Student: The target is a carrier domain-containing protein from an unclassified Limnohabitans, possibly just one domain of it.

Its sequence: MELIKDNVRNQIASLLQEHMDIDPVLALQDTLFTELHKDFDSLSLLELQLLLEKEFEMEFDGLDRTAKMPTNVSEMADALIREHVLYLQRQAKKQIAKPDKSSESAAG

The starting minibinder, 81 residues long: SPDAEAARRRRLRRKKRAFRLLEEAYHRRVERAGLDGEAQARAFEILQENRRAVIAIDDEDEFLRLVARGRRDLDDFVASQ

Predicted complex (target, then binder):
């Protein structure tokens, strides 16, 4: 499965709108998170990461890193795409075959 | 003051929501690991230990670090199985 940055950006903007009442048009202009929401902090970033893990059925492995924290939608999208590649590599290492990612077929 | 109390209550609600999302993520990780019953119970004990530690933390950066450590501990346990 390939993640397309523009699609990821749209999902991030949608989650910010739903959970933080942020205007997705402003979010998609890569406005700083702290300018989009005055209460945006490390907890907000954790929530967004956890929502993205659920949405994309993956796991971030860099929560405690001192690496650059994403500050806008495009940076968050870049981080998610990078983490998704790493996640797939970990899954392959655990001998989890790459199953068909389509949802379960209807009975029959 | 009323404003300070409202801010505290909002922060508490945000912490509870984040923790619920974190617990859901841990459950997905445990289910994804395909552990047997004893190993699965041990994995949930790791989650409960992490839960108690992070609930007590007021500092948000420390909270994030403890969340990350709990995830690593779970991953290390799963890898050992």
């Amino acid at each position: 499965m390939e993640l397309i940055k523009d699609n990821v950006r749209n999902q991030i903007a949608s989650l910010l709108q739903e959970h933080m009442d942020i205007d997705p048009v402003l979010a998609l202009q890569d406005t700083l998170f702290t300018e989009l929401h005055k209460d945006f902090d490390s907890l907000s970033l954790l929530e967004l990461q956890l929502l993205l893990e659920k949405e994309f059925e993956m796991e971030f492995d860099g929560l405690d890193r001192t690496a650059k924290m994403p500050t806008n939608v495009s940076e968050m999208a870049d981080a998610l795409i990078r983490e998704h590649v790493l996640y797939l590599q970990r899954q392959a290492k655990k001998q989890i075959a790459k199953p068909d990612k389509s949802s379960e077929s209807a009975a029959g | 003051s009323p404003d300070a109390e409202a801010a505290r209550r909002r922060r508490l609600r945000r912490k509870k929501r984040a923790f619920r999302l974190l617990e859901e993520a841990y459950h997905r990780r445990v289910e994804r690991a395909g552990l047997d019953g004893e190993a699965q119970a041990r994995a949930f004990e790791i989650l409960q230990e992490n839960r108690r530690a992070v609930i007590a933390i007021d500092d948000e950066d420390e909270f994030l670090r403890l969340v990350a450590r709990g995830r690593r501990d779970l991953d290390d346990f799963v890898a050992s199985q």

What is the site like?

Tutor: A target helix presents Leu43, Leu46 and Leu50, bordered by acidic residues such as Asp41, Glu53 and Glu59. The structures and all effects on binding are computed, not measured.

Student: In binder helix 1, Arg14 forms a salt bridge with target Asp41, touches Leu43 and hydrogen-bonds to Ser44. Is binding impaired by R14Y?

Tutor: Yes, severely, in the prediction. The binder has no reliable placement, probably because tyrosine cannot replace the charge pairing.

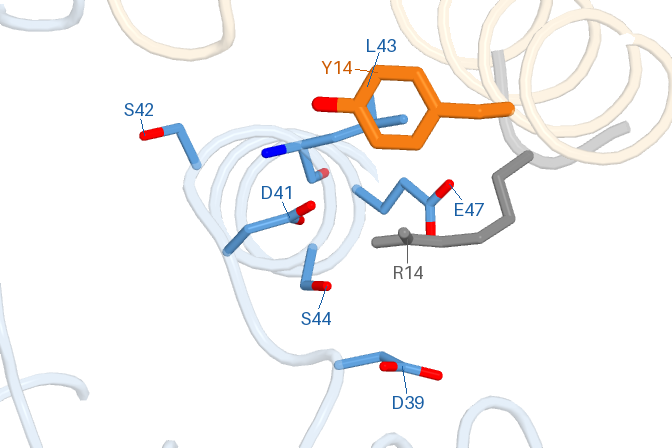
R14Y, overlaid on the earlier pose near target Asp41, Leu43 and Ser44, with the old side chain gray, the new orange and target residues blue. Each close-up shows one of several predicted models, with close polar atoms joined by dashes; the text counts only contacts that most of the models share.

Student: Asp61, in binder helix 3, hydrogen-bonds to target Ser42. With D61A, would binding get stronger?

Tutor: No, predicted binding stays about the same. Alanine loses that bond, which seems dispensable. Only improvements enter the working design, so Asp61 stays.

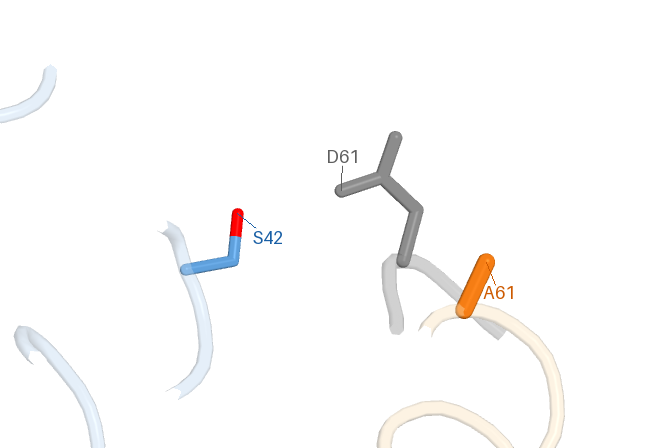
D61A beside target Ser42.

Student: Arg28, in binder helix 1, rests against target Lys54. True or false: R28Y would boost affinity.

Tutor: False; predicted affinity goes down. Tyrosine only grazes target Glu57, and losing the Lys54 contact may be the cost.

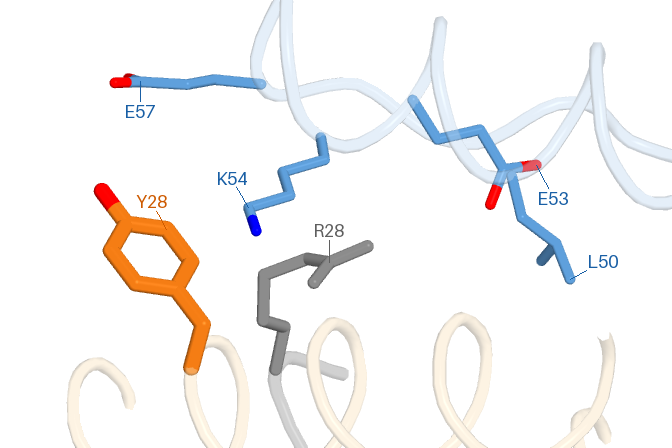
R28Y near target Lys54 and Glu57.

Student: Arg72, in binder helix 3, pairs with target Asp64. Is binding impaired by R72K?

Tutor: No, it's predicted to be preserved. Lysine makes no lasting contact, suggesting this salt bridge contributes little.

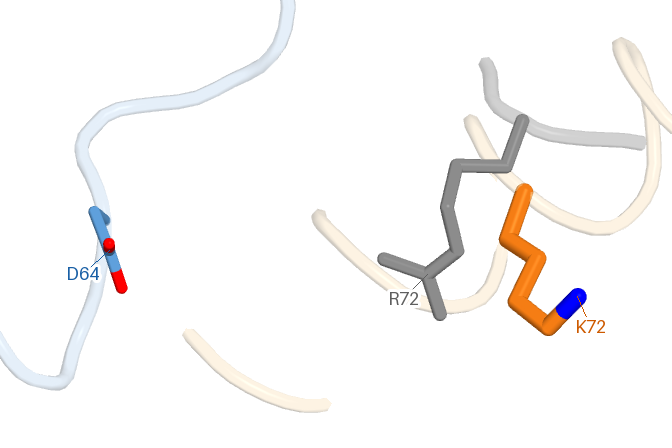
R72K beside target Asp64.

Student: Ala68, on the same helix, touches target Leu63 and Asp64. If the binder carried A68K, would binding strengthen?

Tutor: No, modelled binding is about level. Lysine lies against Asp64 without forming a salt bridge, so its charge apparently adds little.

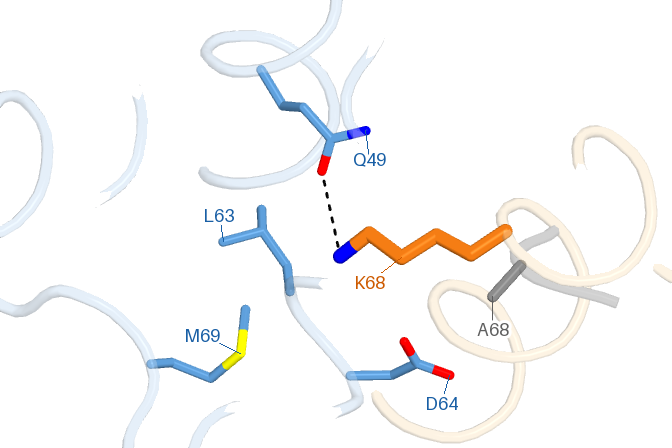
A68K near target Leu63 and Asp64.

Student: Back to binder Arg28, against target Lys54. True or false: R28Q would raise affinity.

Tutor: False; computed affinity falls. Glutamine holds no steady contact, perhaps because it is shorter and uncharged.

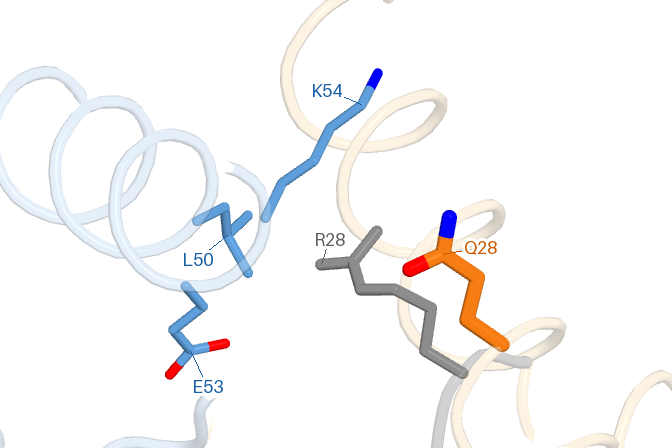
R28Q near target Leu50, Glu53 and Lys54.

Student: Arg71, in binder helix 3, pairs with target Glu53, hydrogen-bonds to the Phe60 backbone and touches Leu63. Does R71F impair binding?

Tutor: Not at all; predicted binding is enhanced, and R71F joins the working design. Phenylalanine keeps the Leu63 contact, while binder Arg29 takes over Glu53. Binder Arg17 also reaches the target's His19 backbone, and binder Leu22 meets target Leu46. The ring plausibly suits this leucine-rich surface while freeing Glu53 for another partner.

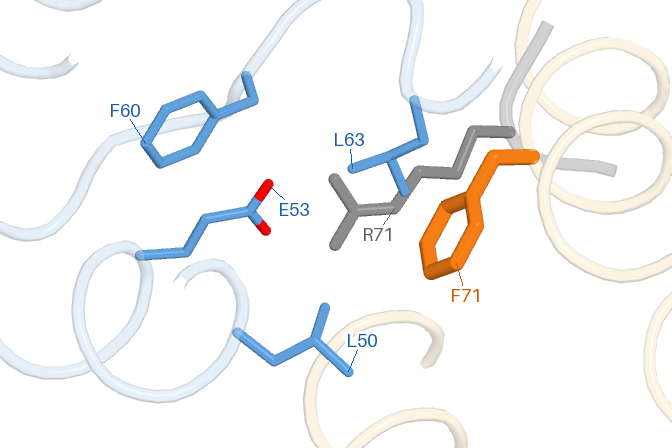
R71F among target Leu50, Glu53, Phe60 and Leu63.

Student: Binder Arg28 still leans on target Lys54. Would R28M make binding stronger?

Tutor: No, it is expected to weaken. Methionine finds no stable partner, and binder Phe71 loses target Leu63. With tyrosine and glutamine also falling short, the position seems to need arginine's combination of reach and charged tip.

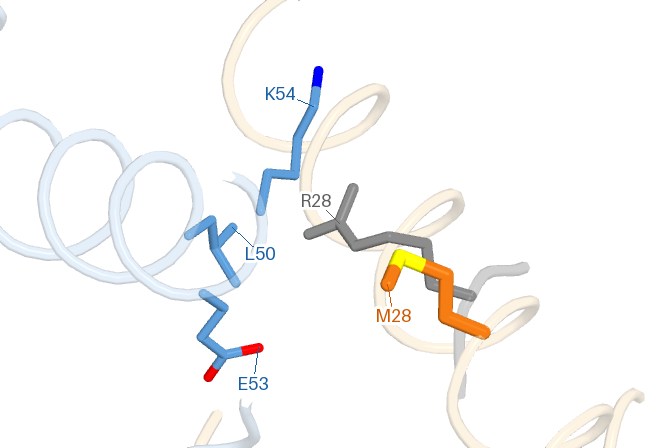
R28M near target Leu50, Glu53 and Lys54.

Student: Ala25, in binder helix 1, just brushes target Leu50 and Glu53. True or false: A25E would boost affinity.

Tutor: False; predicted affinity drops sharply. Glutamate presses against both and brings its negative charge close to target Glu53 and Glu59. Repulsion likely outweighs the added packing.

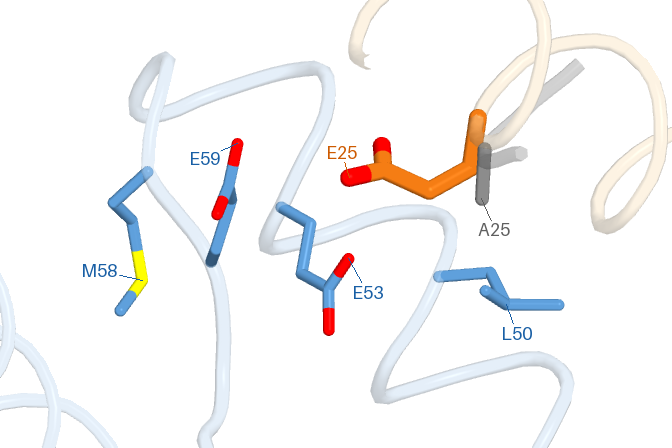
A25E near target Leu50, Glu53 and Glu59.

Student: Leu22, in binder helix 1, contacts target Leu46 and Leu50. Is binding impaired by L22P?

Tutor: Yes, the model has it impaired. Proline retains only Leu50. It also lacks the backbone hydrogen that helical bonding uses, so it may distort the helix.

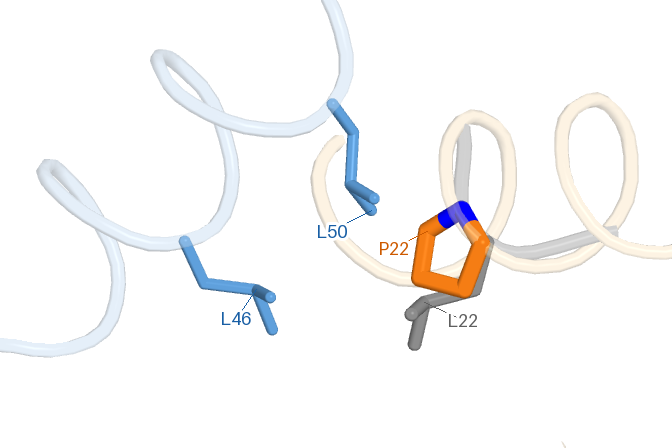
L22P beside target Leu46 and Leu50.

Student: Further along that helix, Arg32 lies against target Glu59 in a salt bridge. Would R32L strengthen binding?

Tutor: No, predicted binding weakens greatly. Leucine makes no consistent contact, and contacts shift elsewhere too. The charge pair probably anchors this end of the helix.

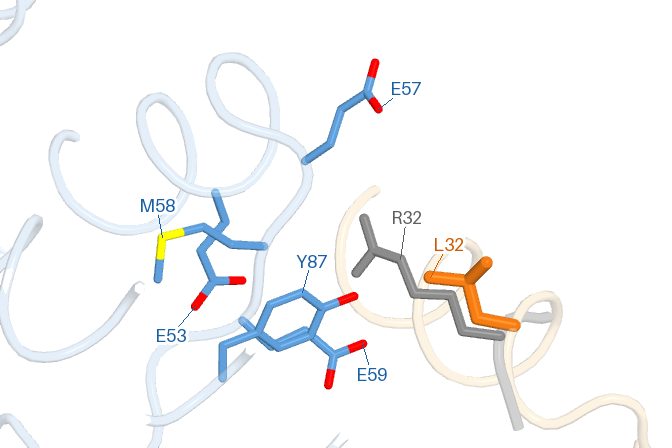
R32L near target Glu57, Glu59 and Tyr87.

Student: Take binder Leu22 again, against target Leu46 and Leu50. True or false: L22V would boost affinity.

Tutor: True, predicted affinity goes up, and the working design takes L22V. Valine touches only Leu50, while binder Leu64 gains target Leu43. Proline shows those changes too, so they don't explain the gain. Perhaps a smaller side chain helps, provided the helical backbone stays intact.

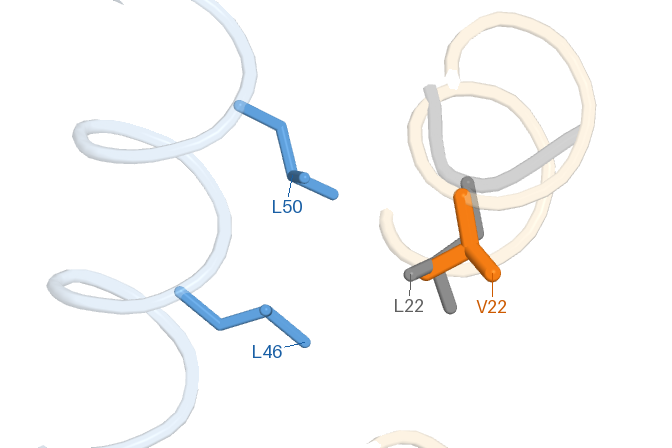
L22V beside target Leu46 and Leu50.

Student: Phe77, in binder helix 3, has no regular contact with the target. Is binding impaired by F77L?

Tutor: No, it's predicted to be enhanced, so F77L is carried forward. Leucine doesn't engage the target either, leaving the gain unexplained by contacts. Altered packing within the binder is one possibility.

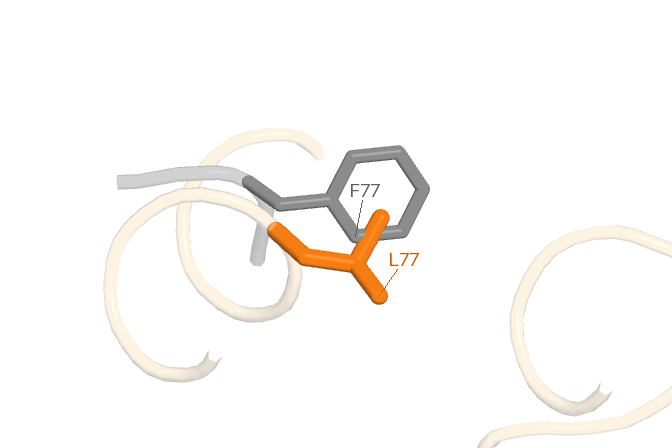
F77L, with no target residue close enough to draw.

Student: Asp58, in a binder loop, also lacks a steady target partner. With D58R, would binding get stronger?

Tutor: No, modelled binding weakens instead. Arginine gains no partner, so the contacts offer no reason. Extra positive charge apparently isn't enough, even against an acidic site.

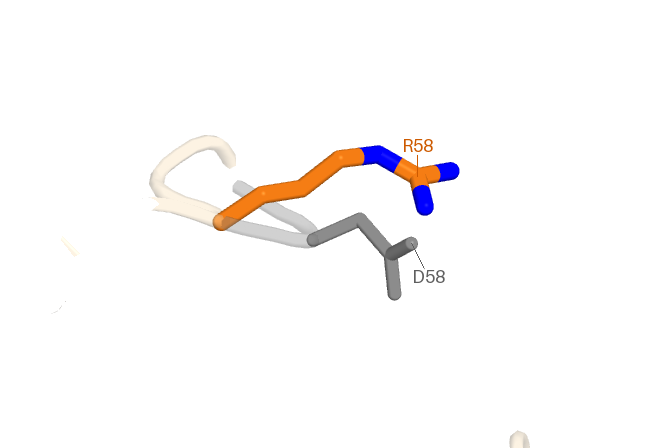
D58R, with no target residue close enough to draw.

Student: Arg29, in binder helix 1, now pairs with target Glu53 and touches Glu59. True or false: R29E would raise affinity.

Tutor: False; computed affinity falls steeply. The salt bridge disappears and glutamate sits near Glu59, likely turning attraction into repulsion.

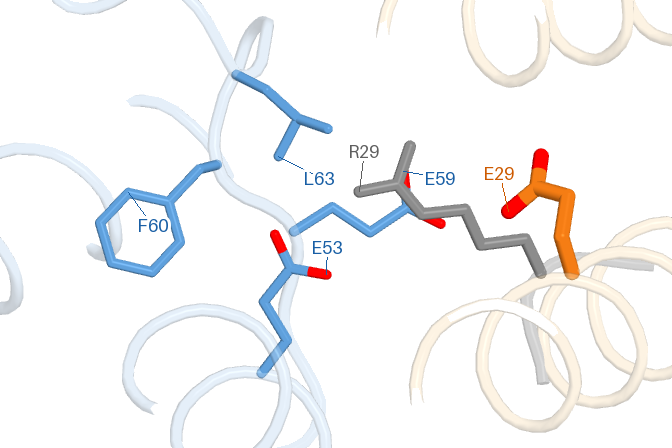
R29E near target Glu53 and Glu59.

Student: Leu64, in binder helix 3, nestles against target Ser42, Leu43 and Leu46. Is binding impaired by L64F?

Tutor: No, predicted binding is preserved. Phenylalanine keeps target Ser42 and Leu46, and trades Leu43 for Leu63 and Asp64. The exchange seems roughly even, and the working design keeps leucine.

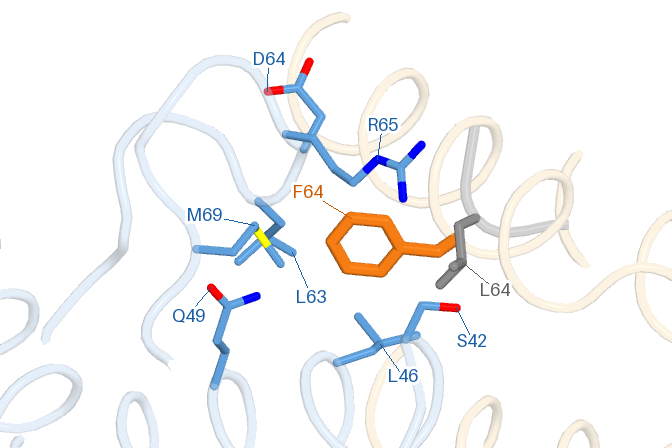
L64F among target Ser42, Leu46, Leu63 and Asp64.

Student: Binder Phe71 now sits against target Leu50 and Leu63. Would the reversal, F71R, strengthen binding?

Tutor: No, it is predicted to weaken. Arginine touches target Leu63 and regains Glu53 and the Phe60 backbone, but loses Leu50, while binder Arg29 switches its salt bridge from Glu53 to Glu59. This supports the idea that the two arginines compete for Glu53 and that hydrophobic packing serves better here.

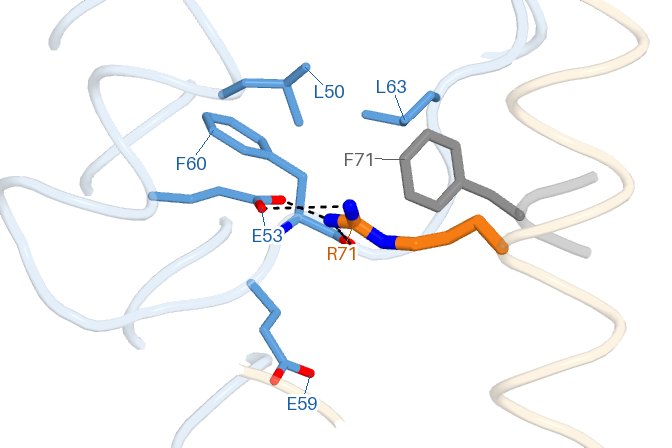
F71R among target Leu50, Glu53, Phe60 and Leu63.

Student: Which design comes out best overall?

Tutor: The one carrying R71F, L22V and F77L, predicted to bind far better than the start, with a confidently modelled interface.

Its sequence: SPDAEAARRRRLRRKKRAFRLVEEAYHRRVERAGLDGEAQARAFEILQENRRAVIAIDDEDEFLRLVARGFRDLDDLVASQ

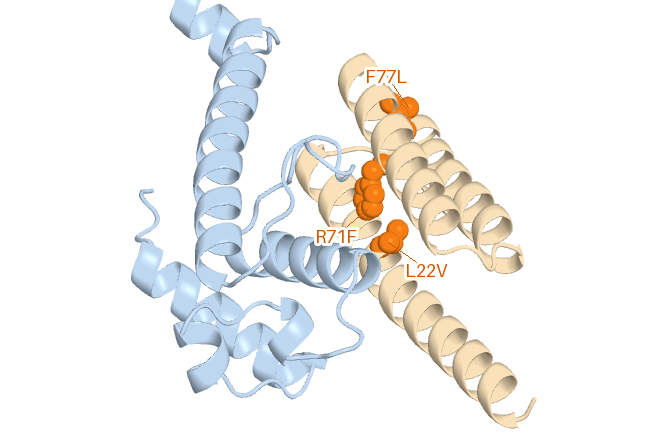
The final complex, with the target pale blue, the binder pale orange and the side chains changed by L22V, R71F and F77L as orange spheres.

Student: So what does this target want from a binder?

Tutor: The predictions favor arginines along binder helix 1: Arg14 for target Asp41, Arg29 for Glu53, Arg32 for Glu59, and Arg28 for Lys54 and the Leu50 backbone. Binder Arg10 and Arg17 also form salt bridges, though no edit tests them.

Over the target's leucines, they favor hydrophobic binder residues: phenylalanine at 71, valine at 22, and either leucine or phenylalanine at 64, alongside the untested Leu21 and Phe63. Leucine is preferred at 77, away from the interface, while binder positions 61, 68 and 72 tolerate the edits tried.

They disfavor glutamate at binder positions 25 and 29, facing the target's own glutamates, as well as proline at 22, arginine at 58 and uncharged replacements for Arg14, Arg28 or Arg32.